Scientist: The target is the putative bacterial HNH nuclease YajD: MIIYKLCKCGKKIETHLRKCKDCDKTYKMITNKNYDLFKRNKESAKFYNSSEWRKLRTIFINKNPFCFNCGKLAKIVDHIIPIKQGGDRLNQDNLQSLCIKCHNEKTKKELKG

The starting design is a 90-residue minibinder: SELIAAMMRAMNELGEVNPGLKRDTDRATRLYERGEEDLEGLVDAMSEALTERASDEQIDRFEARLREDLGDAADPFRPFIAFVREEKRQ

Computed backbone of the complex, before any changes:
């Protein structure tokens, strides 16, 4: 005798299942996206804390003390093409010095698209 | 740093023929040396002084002096100088 229950979406499923096929597909897509995002953020933090990056940042900002956008004193060494978009992490041609304000404005534009 | 020192030498040269710029430069330098202003404030004061006091020809001379002192190491000043020129037009 097959016993049925309702999925959270309201579809009938057999009682040994946790989700209908459609809800399970959605759950797996969301879970995989969240894991990939978490892993990327952890790897990004590791890079920015690395000795190699800190040495390069110090050298670069000392040679480039003025914000590329506004000419004020720079506080941040930024990747022109973000690493998440395929930008080279250590190529100085992909680096620019920015003040905090211009960096924040660039970040807002990248999120807004 | 070598870049900031070169900036101040170029400012001081302009001050020899521009009394307003000399006053702005000397005031900002005193505040910085006393610890009453940080490096960002000094740089902001020099940008403002050039914008408000310097002619276009004097800004050209400022850039030329940086090139005399630093050669290609003056390249990082391009955004600073571009910003001053843009601010003067407005």
């Amino acid at each position: 005798m097959i016993i049925y229950k309702l999925c959270k979406c309201g579809k009938k499923i057999e009682t040994h299942l946790r989700k209908c096929k459609d809800c399970d597909k959605t759950y797996k897509m969301i879970t995989n996206k969240n894991y990939d995002l978490f892993k990327r953020n952890k790897e990004s933090a590791k890079f920015y804390n690395s000795s190699e990056w800190r040495k390069l940042r110090t050298i670069f900002i000392n040679k480039n003390p003025f914000c590329f956008n506004c000419g004020k004193l720079a506080k941040i060494v930024d990747h022109i093409i973000p690493i998440k978009q395929g930008g080279d992490r250590l190529n100085q041609d992909n680096l620019q010095s920015l003040c905090i304000k211009c960096h924040n404005e660039k970040t807002k534009k990248e999120l807004k698209g | 740093s070598e870049l900031i020192a070169a900036m101040m030498r170029a400012m001081n040269e302009l001050g020899e023929v521009n009394p307003g710029l000399k006053r702005d430069t000397d005031r900002a330098t005193r505040l910085y040396e006393r610890g009453e202003e940080d490096l960002e404030g000094l740089v902001d004061a020099m940008s403002e002084a050039l914008t408000e006091r310097a002619s276009d020809e004097q800004i050209d001379r400022f850039e030329a002096r940086l090139r005399e002192d630093l050669g290609d190491a003056a390249d990082p000043f391009r955004p600073f100088i571009a910003f001053v020129r843009e601010e003067k037009r407005q």

Where do the two meet?

Colleague: Mostly along a target loop that includes P65, F66, F68, C70, K72 and L73, flanked by K63 in a helix and K75 in a strand. The binder uses helices 1, 3 and 5. Its I4, V43, F77 and F80 gather around target F66, while its E40 and D44 form salt bridges with target K75 and K72. All structures and changes in binding here are computed by a model, not measured.

Scientist: With the starting design as the incumbent, what happens with L to F at position 3 and F to I at position 83?

Colleague: Predicted affinity decreases sharply. In the incumbent, L3 in helix 1 rests against target K63 and P65, and F83 in helix 5 against target C70. The mutant has no reliable modelled pose, so its contacts are unknown, and this pair alone cannot tell us which mutation is responsible.

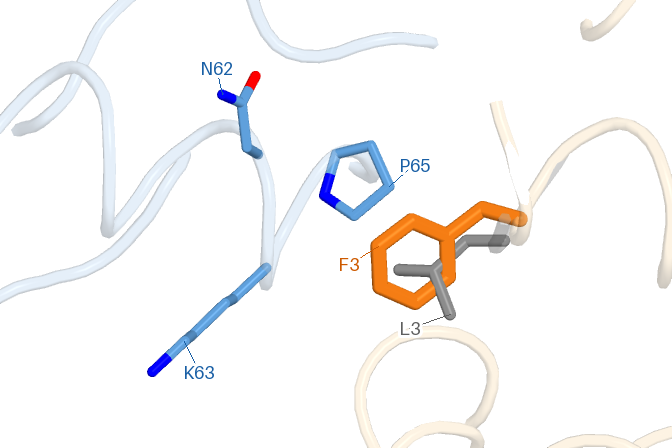
L to F at position 3, overlaid on the incumbent's pose, with the old side chain in gray, the new one in orange and target N62, K63 and P65 in blue. Each close-up shows one of several predicted models, with close polar atoms joined by dashes; the text goes by what most predictions agree on, which may be fewer bonds.

Scientist: What about P to Q at position 79?

Colleague: There is a large decrease in predicted affinity. Binder P79, in helix 5, lies against target F68, and the glutamine mutant cannot be placed with confidence. A compact, nonpolar proline ring plausibly suits that aromatic neighbor better than a flexible, polar side chain.

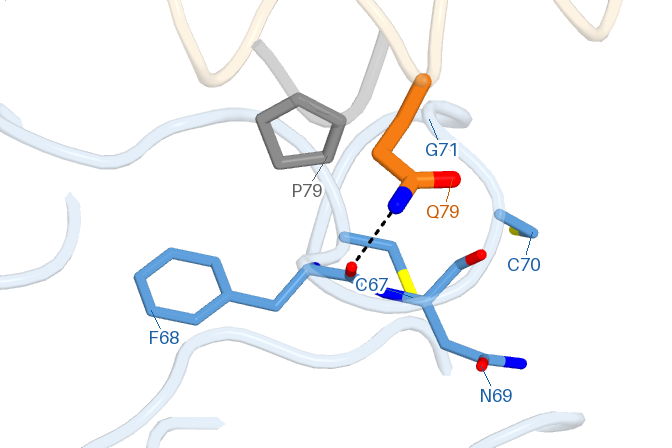
P to Q at position 79, with target residues C67 through G71.

Scientist: And I to V at position 4?

Colleague: Predicted affinity decreases steeply. Binder I4 reaches from helix 1 to target F66, and with valine no dependable pose emerges. Valine is just one carbon smaller, which suggests that this position needs enough hydrophobic reach to meet the target ring.

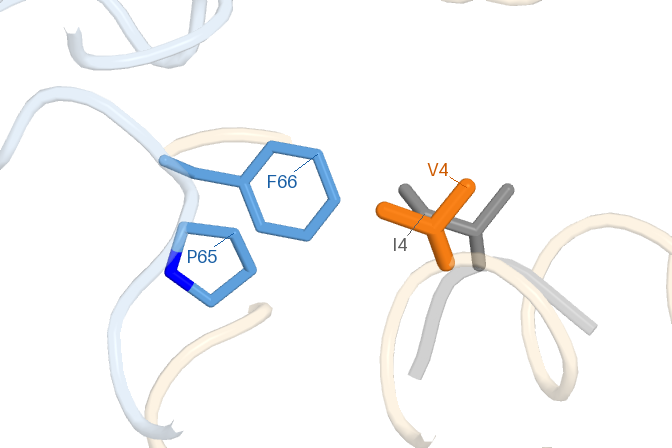
I to V at position 4, beside target P65 and F66.

Scientist: How does E to W at position 40 fare?

Colleague: It greatly decreases predicted affinity. Binder E40, in helix 3, leans on target L73 and pairs with target K75. Tryptophan removes the negative charge and adds bulk. Either could matter, but the mutant's pose is too uncertain to say.

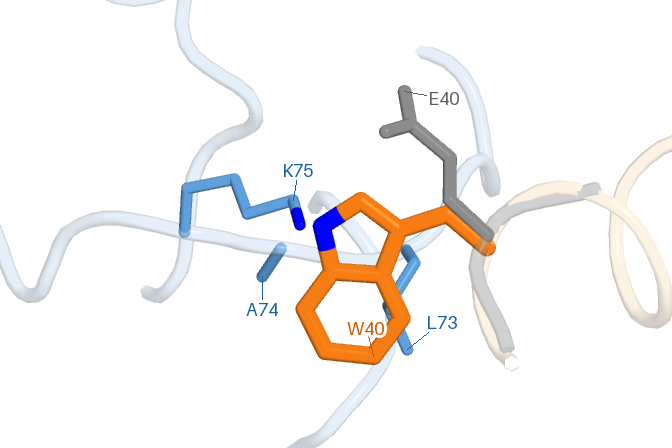
E to W at position 40, overlaid on the incumbent's pose near target L73, A74 and K75.

Scientist: What does M to I at position 7 do?

Colleague: Predicted affinity decreases. Binder M7, in helix 1, only grazes target F66, yet the mutant has no trustworthy pose. So light a contact explains little, though a branched isoleucine may fit less easily than a flexible methionine.

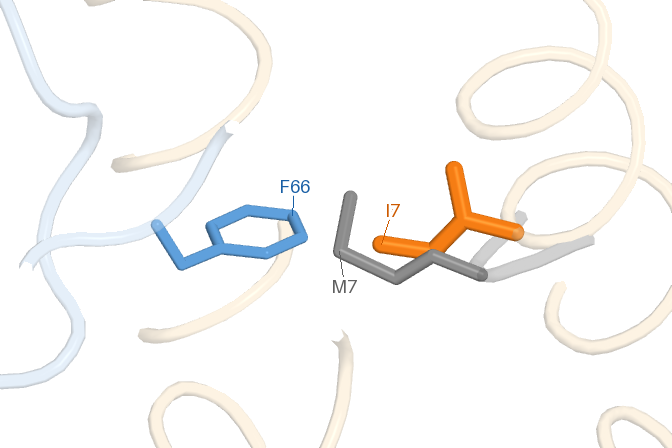
M to I at position 7, next to target F66.

Scientist: And F to V at position 83?

Colleague: Predicted affinity decreases by a wide margin. Binder F83 sits against target C70, and the valine mutant's placement is uncertain. A short side chain probably cannot cover the surface that the aromatic ring does.

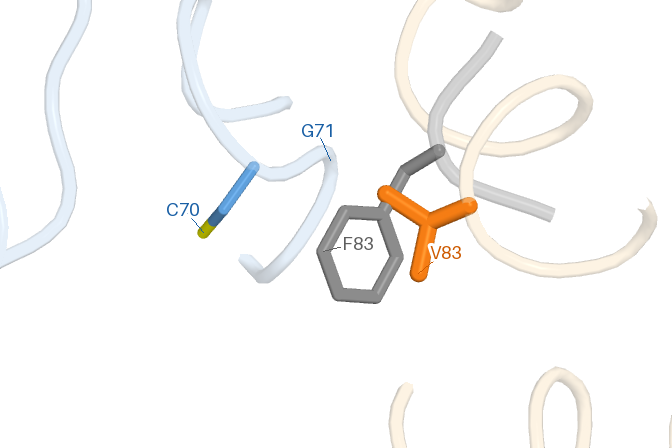
F to V at position 83, with target C70 and G71.

Scientist: What about I to F at position 4?

Colleague: Predicted affinity increases, and this mutant becomes the incumbent. Where binder I4 meets only target F66, F4 spans target P65, F66 and L73. Together with the valine result, this suggests that a larger hydrophobic side chain fills this nonpolar patch better.

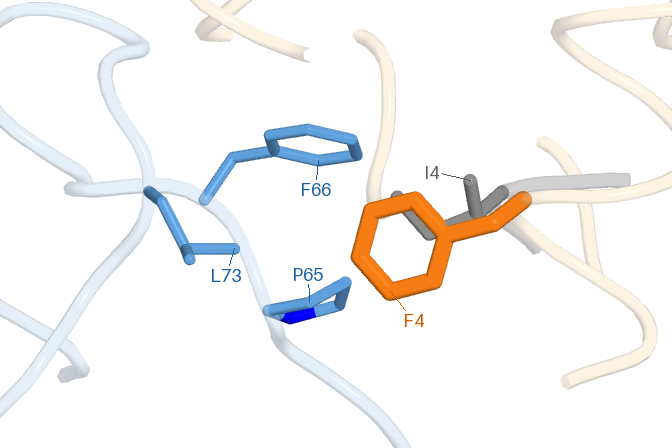
I to F at position 4, with target P65, F66 and L73.

Scientist: With F4 carried forward, what comes of L to F at position 3 alone?

Colleague: A decrease in predicted affinity. Binder L3 touches target P65 in this incumbent, and F3 reaches target F66 as well. The added contact does not explain the loss, though another ring beside binder F4 might crowd the site.

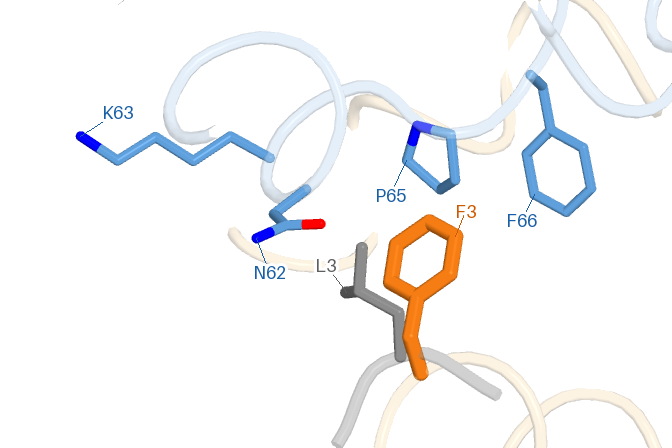
L to F at position 3, with target N62, K63, P65 and F66.

Scientist: How about D to Y at position 44?

Colleague: Predicted affinity decreases sharply. Binder D44, in helix 3, forms a salt bridge with target K72 that neutral tyrosine cannot make. With no reliable pose for the mutant, the cause could be the added bulk as easily as the missing charge.

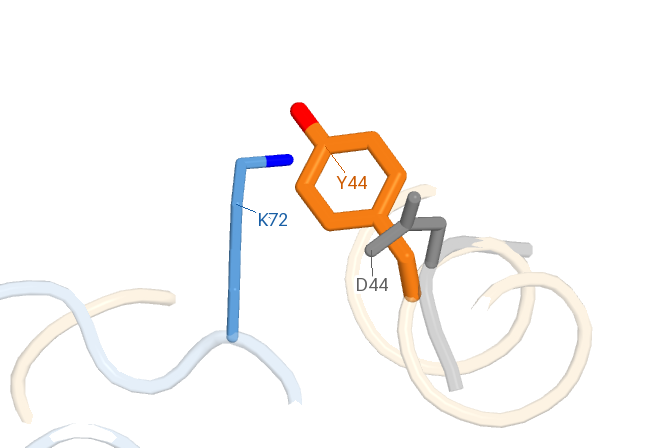
D to Y at position 44, overlaid on the incumbent's pose beside target K72.

Scientist: And E to R at position 86?

Colleague: That increases predicted affinity, so R86 joins F4 in the incumbent. Binder E86, in helix 5, has no consistent target contact, whereas arginine brushes target N69 and C70. Binder F83 also gains packing against target K72. The benefit may come from arginine's longer reach or from that neighboring adjustment.

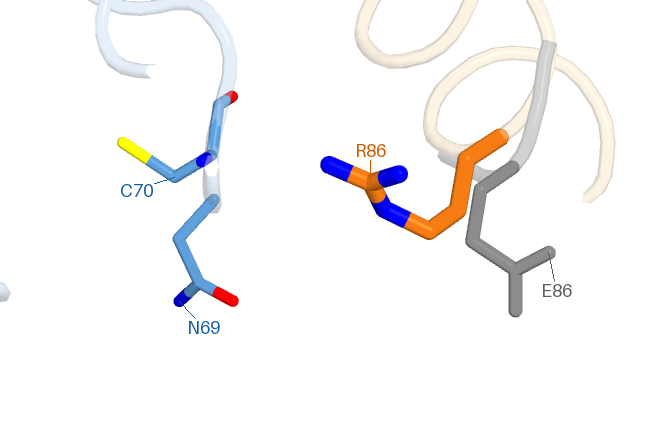
E to R at position 86, near target N69 and C70.

Scientist: What happens with L to Q at position 3 plus D to E at position 44?

Colleague: Predicted affinity is essentially unchanged, and the incumbent stays. Binder Q3 keeps leucine's packing against target K63 and P65 and adds a hydrogen bond to the K63 backbone, while binder E44 loses the salt bridge to target K72. Elsewhere, binder M7 settles against target F66, and binder E40 leaves target L73. Gains and losses may cancel, but the mutations cannot be judged separately.

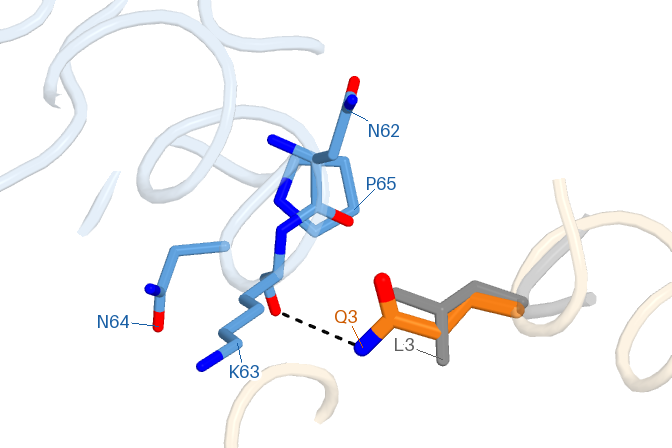
L to Q at position 3, with target N62, K63, N64 and P65.

Scientist: And N to D at position 12?

Colleague: Predicted affinity stays about level, so N12 is kept. This helix 1 position makes no lasting target contact with either side chain, which probably explains why the added charge matters so little.

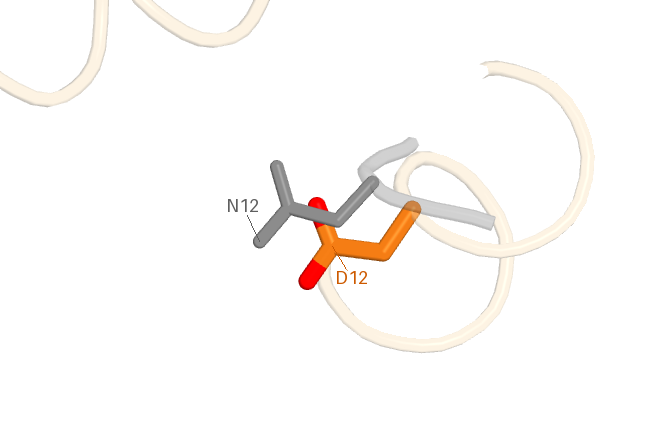
N to D at position 12, with no target residue near enough to be drawn.

Scientist: What does E to W at position 40 do in the present incumbent?

Colleague: Again, predicted affinity decreases greatly. Binder W40 lies against target L73 and K75, as glutamate does here, and forms hydrogen bonds to the backbone of target L73 and A74. However, the K75 salt bridge disappears, and binder F4 loses contact with target P65. The new hydrogen bonds apparently cannot make up for that.

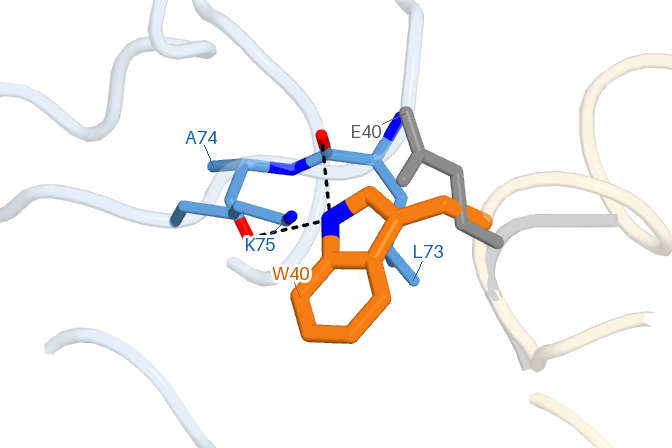
E to W at position 40, with target L73, A74 and K75.

Scientist: How about L to S at position 3 together with V to T at position 43?

Colleague: Predicted affinity increases, and both mutations enter the incumbent. Binder S3 trades leucine's packing against target K63 and P65 for a hydrogen bond to the target N62 backbone. Binder T43, in helix 3, meets target F66 as the similarly shaped valine does.

The wider interface shifts too. Binder M7, P76 and F83 gain contacts with target F66, N64 and G71, respectively, while binder F4, L39 and E40 stop packing against target L73. A small hydrogen-bonding residue at position 3 may let the binder settle differently, but neither mutation can take the credit alone.

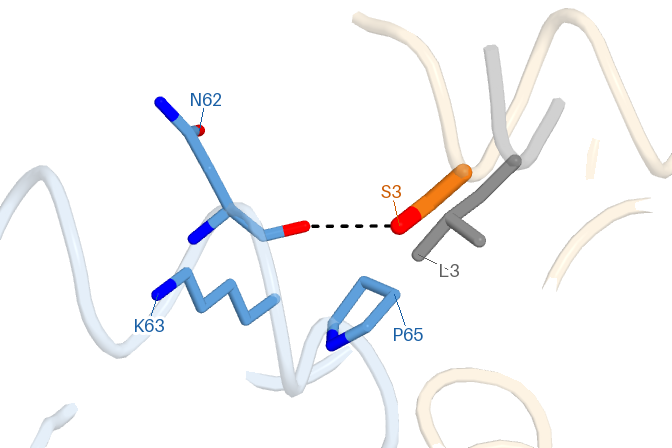
L to S at position 3, with target N62, K63 and P65.

Scientist: From there, what about P to A at position 76?

Colleague: Predicted affinity decreases. Binder P76, in helix 5, rests on target K63 and N64, whereas alanine meets target P65. Binder F4 and F83 pick up target L73 and C70, but binder S3 loses its hydrogen bond. Proline's rigid ring may help hold the arrangement that permits this bond.

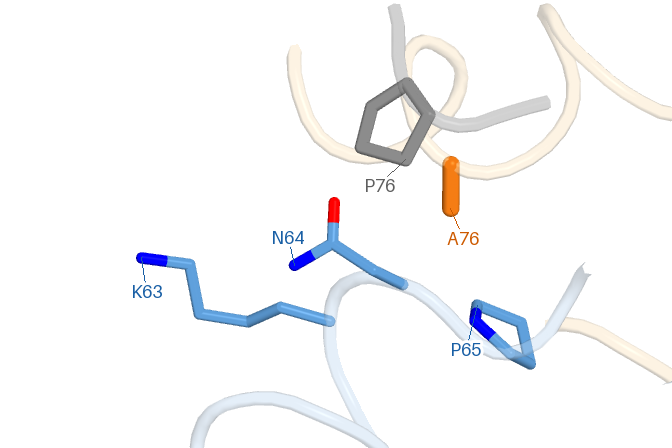
P to A at position 76, beside target K63, N64 and P65.

Scientist: And F to G at position 83?

Colleague: The mutation decreases predicted affinity. Binder F83 covers target G71 and K72, while glycine only skims target C70. Packing around target L73 returns, but the binder loses the S3 hydrogen bond, the M7 contact with target F66 and the P76 contact with target N64. As with valine, the missing ring is a likely cause, and glycine may also loosen the helix.

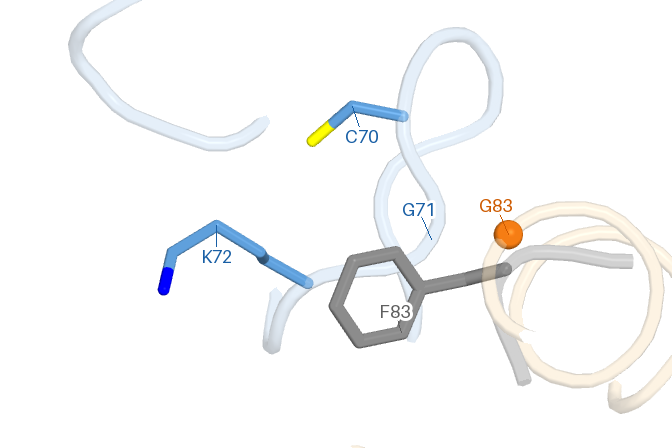
F to G at position 83, with target C70, G71 and K72.

Scientist: What follows from E to D at position 40?

Colleague: A large decrease in predicted affinity. Binder D40 keeps the salt bridge to target K75 and joins binder F4 and L39 against target L73, while binder D44 pairs with target K72 again. Yet binder S3, M7 and F83 lose their contacts with target N62, F66 and G71. Perhaps the shorter acid pulls the binder out of position to reach the lysine, so that length matters as well as charge.

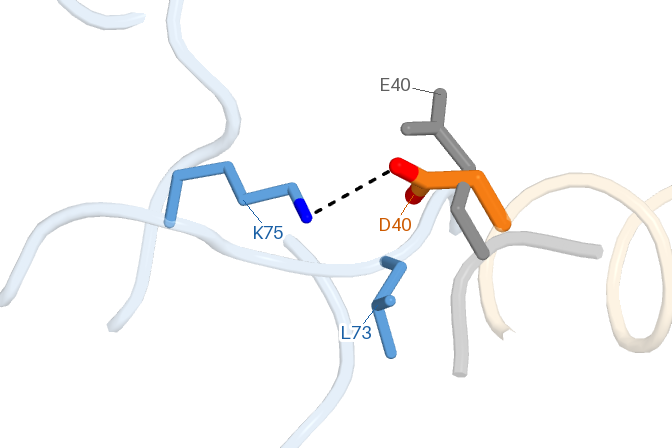
E to D at position 40, near target L73 and K75.

Scientist: What about L to E at position 39 with F to Y at position 80?

Colleague: Predicted affinity decreases for this pair. Binder position 39, in helix 3, only grazes target L73 either way, and position 80, in helix 5, stays against target F66. Binder S3 gains target P65 and binder E40 gains target L73, but binder F4 exchanges target F66 for L73. That exchange may be the cost, though whether the new charge or the new hydroxyl drives it is unresolved.

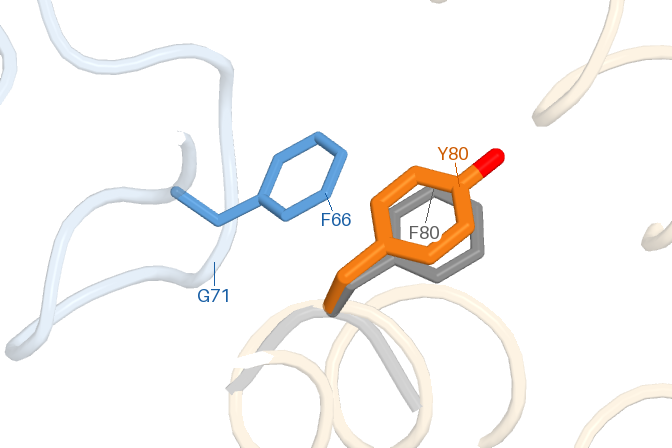
F to Y at position 80, with target F66 and G71.

Scientist: And T to F at position 43?

Colleague: Predicted affinity hardly moves, so T43 stays. Binder F43 keeps threonine's contact with target F66 and extends to target K72 and L73, while binder S3 gains packing against target P65. The position seems to have room for a ring, but the extra contacts bring no evident benefit.

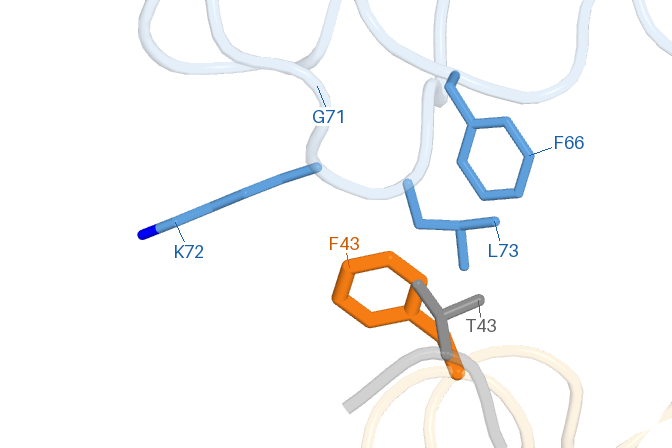
T to F at position 43, with target F66, G71, K72 and L73.

Scientist: Which design comes out best overall?

Colleague: The one combining L to S at position 3, I to F at position 4, V to T at position 43 and E to R at position 86: SESFAAMMRAMNELGEVNPGLKRDTDRATRLYERGEEDLEGLTDAMSEALTERASDEQIDRFEARLREDLGDAADPFRPFIAFVRREKRQ

Its predicted affinity is far above that of the starting design, and its interface is modelled with confidence.

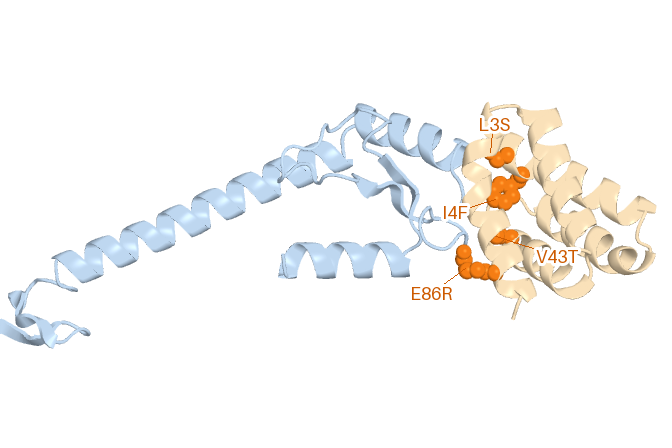
The whole final complex, with the target in pale blue, the binder in pale orange and the side chains that differ from the start as orange spheres.

Scientist: So what does this target want from a binder?

Colleague: The predictions favor a largely hydrophobic cradle for target F66, built from binder F4, M7, T43, F77 and F80. Position 4 does best with an aromatic ring and position 7 prefers methionine to isoleucine, while position 43 tolerates different sizes. Along helix 5, they favor prolines at 76 and 79, the former against target K63 and N64 and the latter against target F68, and phenylalanine at 83 over target G71 and K72.

Around that core, they favor polar side chains of suitable length: binder E40 pairing with target K75, and binder S3 and R86 forming hydrogen bonds to the backbone of target N62 and C70. The support for S3 comes only in combination with T43.

The predictions argue against shrinking binder positions 4 or 83, replacing those prolines, shortening the acid at 40, or putting bulky aromatics at 3, 40 or 44. Extra contacts, particularly with target L73, do not appear worth disturbing the F66 cradle or the polar contacts around it.